Scientist: The binder covers a largely helical, hydrophobic surface of UPF0122 protein FEZ08_09760, from the Terrabacteria group, with polar residues along its edges.

The target sequence is: MEKKVRLISLYELYQQLFTEKQQAYFEEYYFEDLSLAEIAENHQVSRNAVHDQVKKVEHGLETYEAKLGMLEMAMTYEQLLEKIYAAESLETVKALLDEARIEVEVTIGRD

The 64-residue starting minibinder is: MSYYDQYDKVIELLKKEGKEEKVKKIKESVEKIEKEFKNFPNPKLKEVLISASVIQAFIKILLN

Structure prediction before any mutation:
Amino acid sequence: MEKKVRLISLYELYQQLFTEKQQAYFEEYYFEDLSLAEIAENHQVSRNAVHDQVKKVEHGLETYEAKLGMLEMAMTYEQLLEKIYAAESLETVKALLDEARIEVEVTIGRD
Amino acid sequence: MSYYDQYDKVIELLKKEGKEEKVKKIKESVEKIEKEFKNFPNPKLKEVLISASVIQAFIKILLN
């Protein structure tokens, strides 16, 4: 997954964990394609202040994903659901679910 | 792709095999899950959490 695509996907999942200022700067930079200089002028701050906040969001997104794993979960379940949609029998669906259940039990370890 | 497509597929397959009690259980479980997340504020995260919950319901109902 390319870096920009990954950051946008993470942001869609974690945006609520950032301040309104951080959200505005990240969205203007990545979704509206504004330059750091344009964002800085719009908000009456230095270009370096905008750059620092955008980088803090980028690092924060990866930190939250390392702790919470929501993008990994989304990708895992999307792949499983696609296989279920393609299934032509209940037997195939049960096999897919049984495999997914076993994988969770192995990775979680002992409770 | 959303959990609605897979939900419809599972319901279709259950009906073809005459498993009407499991159809009822799945419908009830998914309705409960949707109500529990109704007011969840982040729509992308909401979809991920509902999908995970629906898969767990499928495991519980179809494998038992």

Colleague: It uses mainly its first and third helices. All structures and outcomes here are computed, not measured. Each step mutates the best design so far and is compared with it.

Scientist: Begin with I55A and L63M in helix 3. Ile55 rests on target Tyr77, Leu80 and Leu81, and Leu63 on target Lys94, Leu97, Asp98 and Arg101. Is this variant a weaker or stronger partner?

Colleague: Much weaker, by prediction. Ala55 keeps only Tyr77 and Met63 only Asp98, so lost hydrophobic packing is the likely cause.

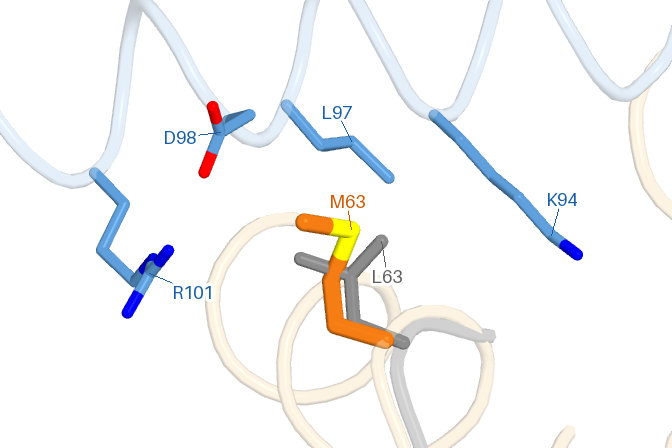
L63M near target Lys94, Leu97, Asp98 and Arg101, with the old side chain gray, the new one orange and target residues blue. The close-ups each come from a single predicted structure, whose polar contacts are dashed; the discussion ignores those that don't recur across predictions.

Scientist: Binder Leu13, in helix 1, touches target Ser89 and Leu90, while Ala52, in helix 3, touches target Tyr77. Verdict on L13Y with A52I?

Colleague: Strongly detrimental in the prediction, with no reliable pose. Branched isoleucine may crowd Tyr77, but either mutation could be responsible.

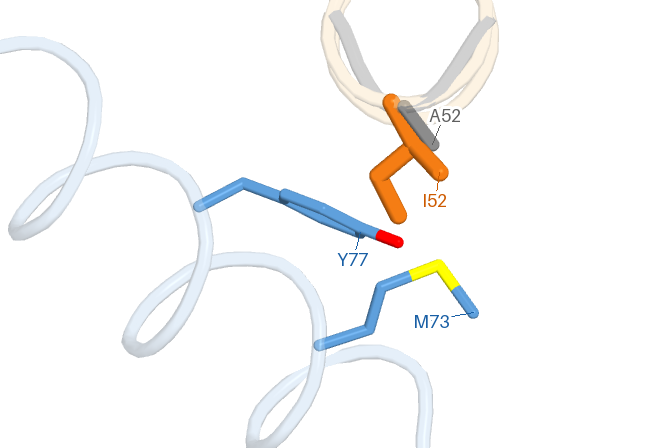
A52I, laid onto the earlier pose, near target Met73 and Tyr77.

Scientist: Leu62 and Leu63, ending helix 3, both contact target Leu97. True or false: with L62K and L63Y, the binder no longer binds as well.

Colleague: True, it is predicted to bind far less well, and its placement is uncertain. A charge and a bulky ring probably cover Leu97 poorly.

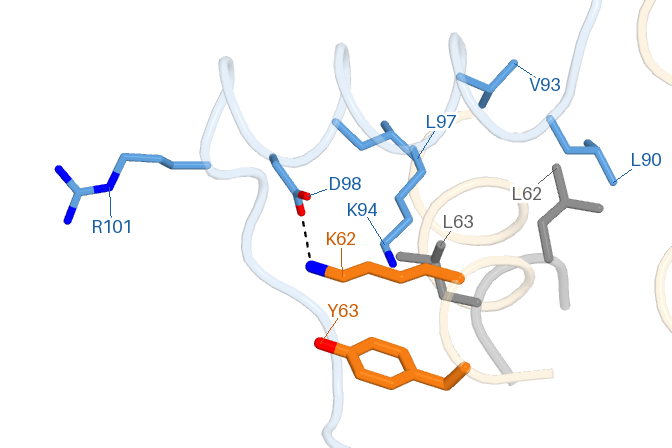
L62K and L63Y with target Leu90, Val93, Lys94, Leu97, Asp98 and Arg101.

Scientist: Binder Leu13 still meets target Ser89 and Leu90, and Ile59, in helix 3, meets target Leu97 and Arg101. If I introduce L13S and I59D, does binding go down?

Colleague: Yes, predicted binding drops sharply, and no dependable pose emerges. Both mutations replace hydrophobic contacts with short polar groups, which the nearby arginine apparently cannot make up for.

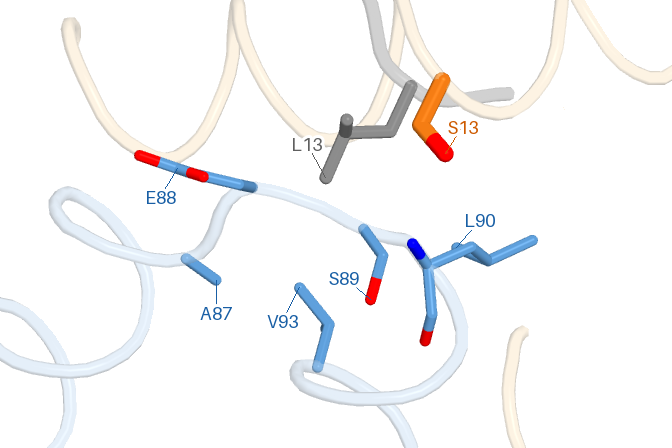
L13S, laid onto the earlier pose, near target Ser89, Leu90 and Val93.

Scientist: Asp5, in helix 1, lies against target Tyr85, and Ala52 against target Tyr77. Compare D5N plus A52G with the starting design: which binds more tightly?

Colleague: The variant, according to the prediction, so both mutations carry forward. Asn5 keeps Tyr85. Gly52 hardly reaches Tyr77, but binder Val48 and Ser51 now contact that ring. Removing a methyl may let the helix settle closer, though the lost charge could also matter.

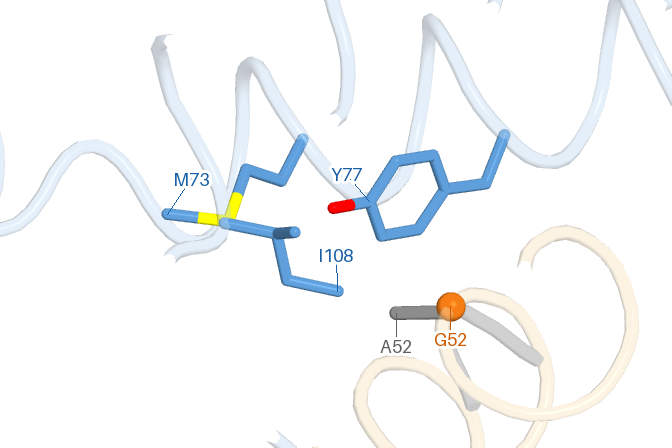
A52G near target Met73, Tyr77 and Ile108.

Scientist: Gly52 just grazes target Tyr77, and Gln56, a turn along, has no lasting target contact. Might G52T with Q56L make this a weaker binder?

Colleague: Yes, a much weaker one in the model. Thr52 meets Tyr77, but binder Val48 and Ser51 lose it, and Leu56 finds no steady partner. Threonine, branched next to the backbone like isoleucine, may hold the helix away.

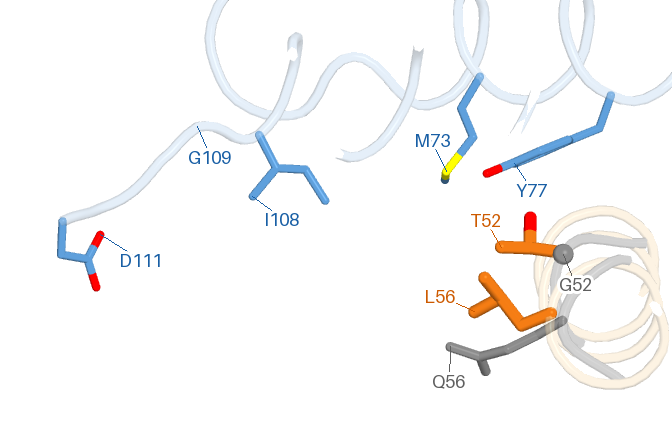
G52T and Q56L with target Met73, Tyr77, Ile108, Gly109 and Asp111.

Scientist: Now Q6A and V48L. Gln6, in helix 1, hydrogen-bonds to the target's Leu81 backbone and touches Leu81, Ile84 and Tyr85. Val48, in helix 3, touches target Met70, Ala74 and Tyr77. Weaker or stronger?

Colleague: Stronger, the prediction says, and this becomes the best design so far. Ala6 retains Leu81 and Ile84, Leu48 adds target Met73, and binder Met1 gains target Glu78, Glu82 and Tyr85. Fuller packing plausibly outweighs the hydrogen bonds lost from binder positions 6 and 9, though neither mutation can be credited alone.

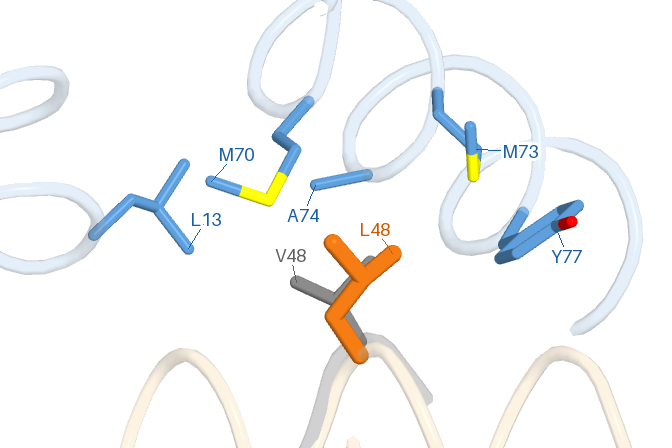
V48L near target Met70, Met73, Ala74 and Tyr77.

Scientist: Binder Asn5 touches target Tyr85. Asn42, in the loop before helix 3, hydrogen-bonds to target Gln16 and the backbone of target Glu12 and Leu13. Verdict on N5T with N42A?

Colleague: Detrimental, as modelled. Thr5 keeps Tyr85, whereas Ala42 only brushes Gln16. Alanine has no amide to make those hydrogen bonds, which probably explains the drop.

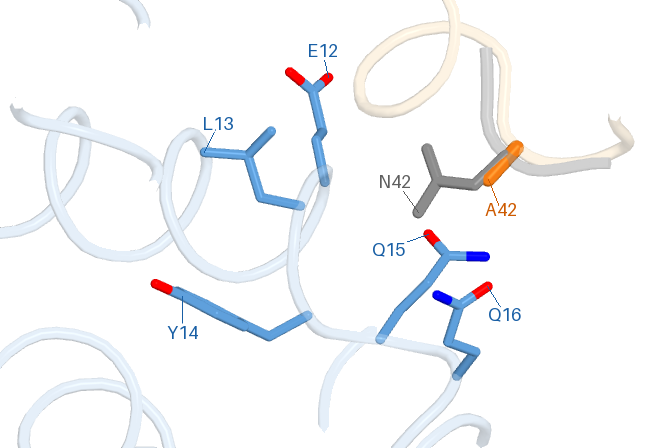
N42A near target Glu12, Leu13 and Gln16.

Scientist: Binder Leu13 contacts target Ser89 and Leu90, and Lys44, in helix 3, contacts target Glu12. True or false: with L13F and K44A, it no longer binds as well.

Colleague: False, it is expected to bind about as well, so neither is kept. Phe13 adds target Ala87, Glu88 and Val93, and Ala44 touches target Glu12 and Leu13. Contacts lost at binder Met1 may offset that. An aromatic ring evidently can fit at position 13.

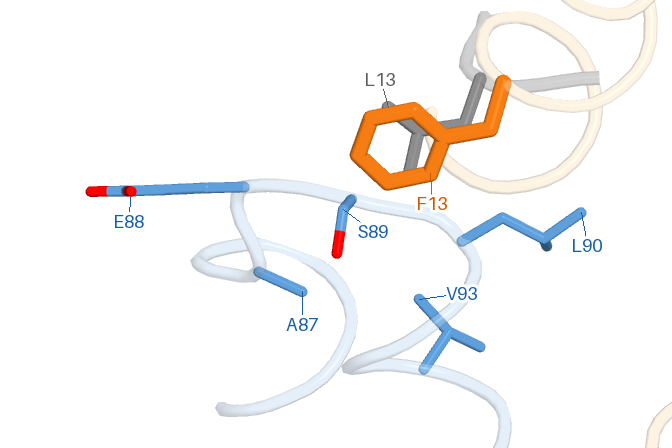
L13F near target Ala87, Glu88, Ser89, Leu90 and Val93.

Scientist: Asn42 has its hydrogen bonds, and Ile55 sits on target Tyr77, Leu80 and Leu81. If I introduce N42F and I55W, does binding go down?

Colleague: Yes, it falls steeply in the prediction. Trp55 additionally reaches target Ile84, Leu97 and Ala100, but Phe42 merely leans on target Gln15 and Gln16, and binder Met1 loses its contacts. The missing hydrogen bonds, tryptophan's bulk or both may outweigh the extra packing.

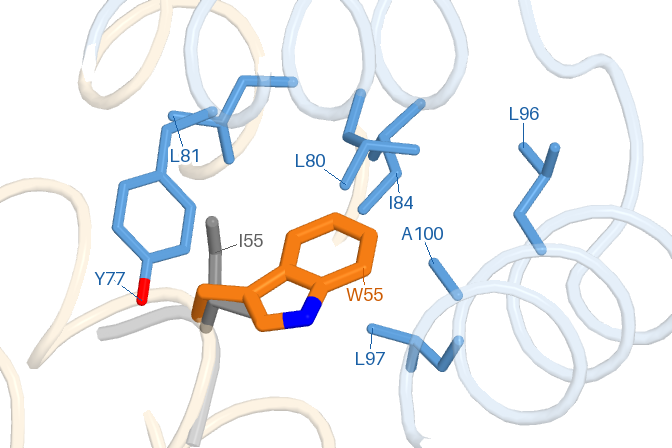
I55W near target Tyr77, Leu80, Leu81, Ile84, Leu97 and Ala100.

Scientist: Val10, in helix 1, skims target Ile84 and Val93, and Ile55 has those same partners, Tyr77, Leu80 and Leu81. Which binds more tightly, the V10L and I55N variant or the best design so far?

Colleague: The latter, by a wide computed margin. Leu10 makes only glancing contact. Asn55 loses Tyr77 and sets an amide against the target's leucines, where shedding water is probably costly. Binder Asn42 also loses a backbone hydrogen bond.

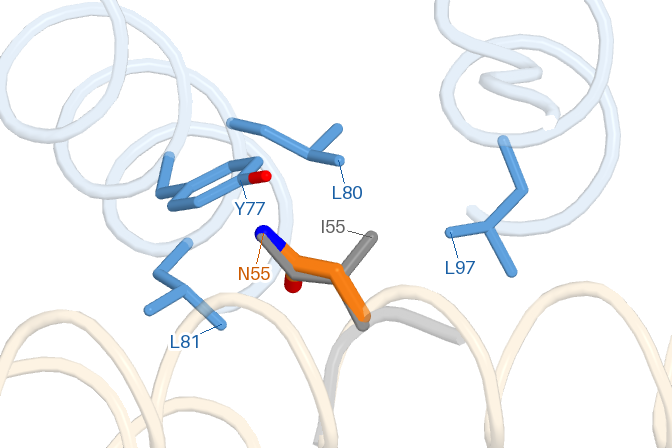
I55N near target Tyr77, Leu80, Leu81 and Leu97.

Scientist: Glu17, in helix 1, rests on target Leu90, and Gly52 grazes target Tyr77. I wonder whether E17D with G52N makes a weaker binder.

Colleague: Not weaker, just about equivalent in the prediction, so we keep neither. Asp17 nearly loses Leu90, while Asn52 packs against Tyr77 and hydrogen-bonds to it. That bond may compensate for binder Ser51 losing the ring. So position 52 need not be tiny.

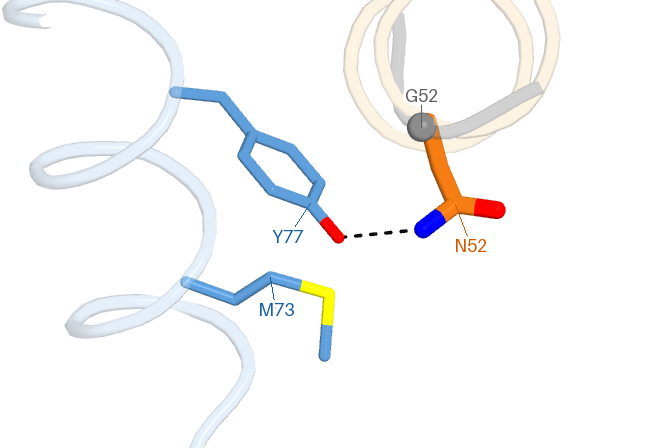
G52N near target Met73 and Tyr77.

Scientist: In helix 1, Ala6 touches target Leu81 and Ile84, and Leu14 touches target Leu90. Is the A6N and L14V variant a weaker or stronger partner?

Colleague: Weaker, it appears from the model. Val14 keeps Leu90, but Asn6 trades its partners for target Tyr85, and binder Met1 loses its contacts. Helix 1 may shift because asparagine suits that hydrophobic spot less well.

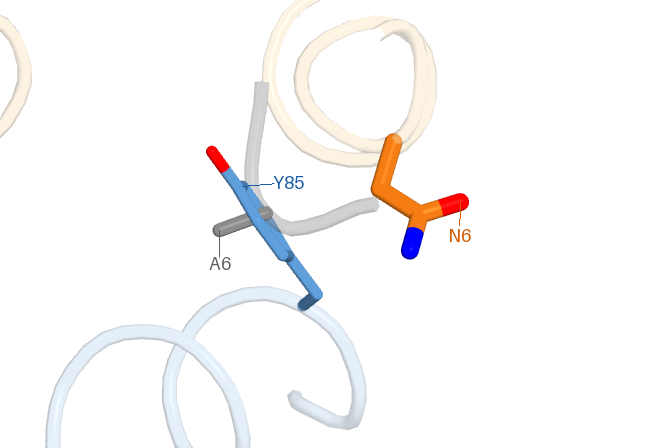
A6N near target Tyr85, with the old binder laid onto the new pose.

Scientist: Leu48 covers target Met70, Met73, Ala74 and Tyr77, and Leu63 covers target Lys94, Leu97, Asp98 and Arg101. Verdict on L48K with L63M?

Colleague: Predicted to be highly detrimental. Lys48 forms a salt bridge with target Glu78 but keeps only Ala74 of its old partners, and Met63 loses Leu97 and Arg101. An ion pair seems poor compensation for that packing.

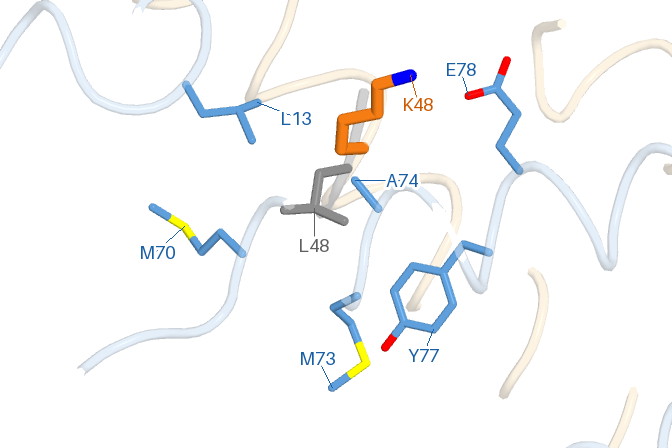
L48K near target Met70, Met73, Ala74, Tyr77 and Glu78.

Scientist: Ala6 is still on target Leu81 and Ile84, and Leu48 on the patch around target Met73. True or false: with A6R and L48R, it no longer binds as well.

Colleague: True, modelled binding is far poorer, with no trustworthy pose. Long, charged side chains are probably hard to accommodate at these hydrophobic sites.

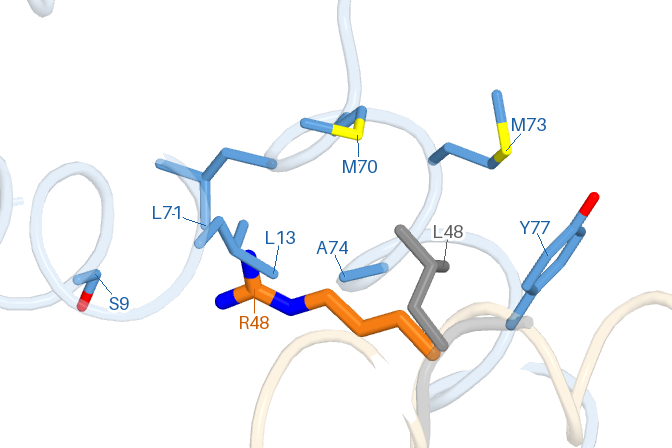
L48R, laid onto the earlier pose, near target Met70, Met73, Ala74 and Tyr77.

Scientist: Binder Glu17 touches target Leu90, and Ile59 touches target Leu97 and Arg101. If I introduce E17R and I59V, does binding go down?

Colleague: No, predicted binding holds roughly steady, and neither is adopted. Arg17 exchanges Leu90 for a salt bridge with target Glu91. Val59 keeps both partners, suggesting that a slightly smaller hydrophobic residue suffices.

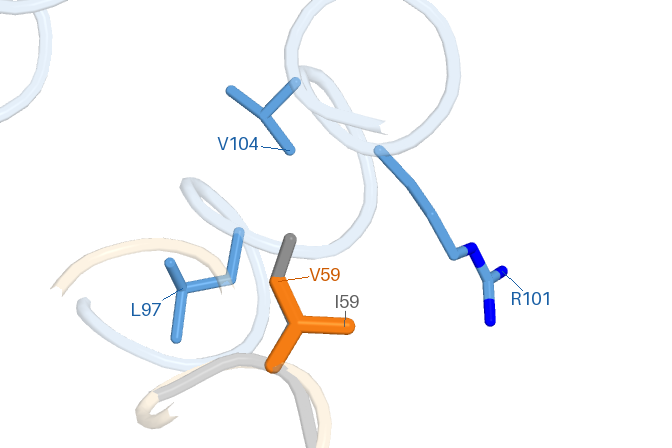
I59V near target Leu97, Arg101 and Val104.

Scientist: Asn42 hydrogen-bonds to target Glu12, Leu13 and Gln16, and Ser51, in helix 3, touches target Tyr77. Which binds more tightly, the N42L and S51N variant or the best design so far?

Colleague: The best design so far, by prediction. Asn51 adds target Leu81, but Leu42 only rests on Gln16. Leucine is close to asparagine in size, so the missing hydrogen bonds are the likelier problem.

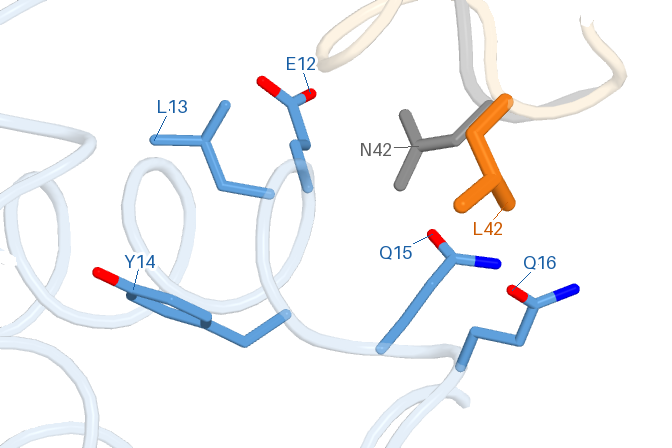
N42L near target Glu12, Leu13 and Gln16.

Scientist: Which design is best overall?

Colleague: The one carrying D5N, Q6A, V48L and A52G. It is predicted to bind far better than the start, with a confidently modelled interface.

Its sequence is: MSYYNAYDKVIELLKKEGKEEKVKKIKESVEKIEKEFKNFPNPKLKELLISGSVIQAFIKILLN

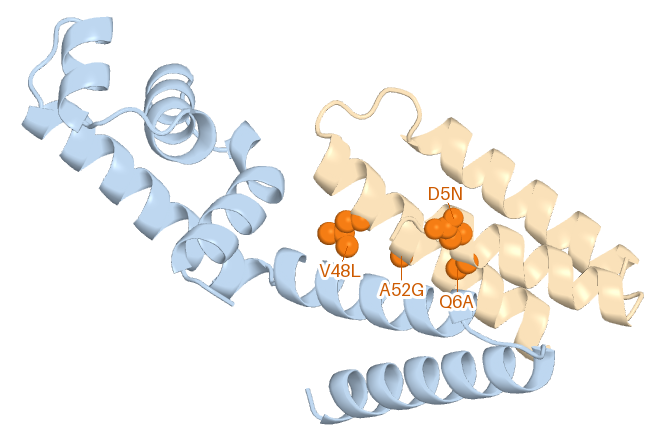
The final complex, with the target pale blue, the binder pale orange and the changed side chains as orange spheres.

Scientist: So what does this target want from a binder?

Colleague: The predictions favor an aliphatic face on helix 3: Leu48 against target Met70, Met73, Ala74 and Tyr77, Ile55 against Tyr77, Leu80 and Leu81, and isoleucine or valine at 59, with Leu62 and Leu63, around target Leu97. Beside Tyr77, they favor glycine at 52 and tolerate asparagine.

In helix 1, they favor alanine at 6 against target Leu81 and Ile84, and leucine or phenylalanine at 13 near target Leu90, while position 17 accepts either charge. The loop's Asn42 looks like the main polar anchor, since every variant replacing it fares worse.

They disfavor charged or polar groups on the hydrophobic face, alanine or tryptophan at 55, and threonine or isoleucine at 52. Extra contacts or a new salt bridge do not guarantee a gain. Because the mutations come in pairs, each preference remains an inference.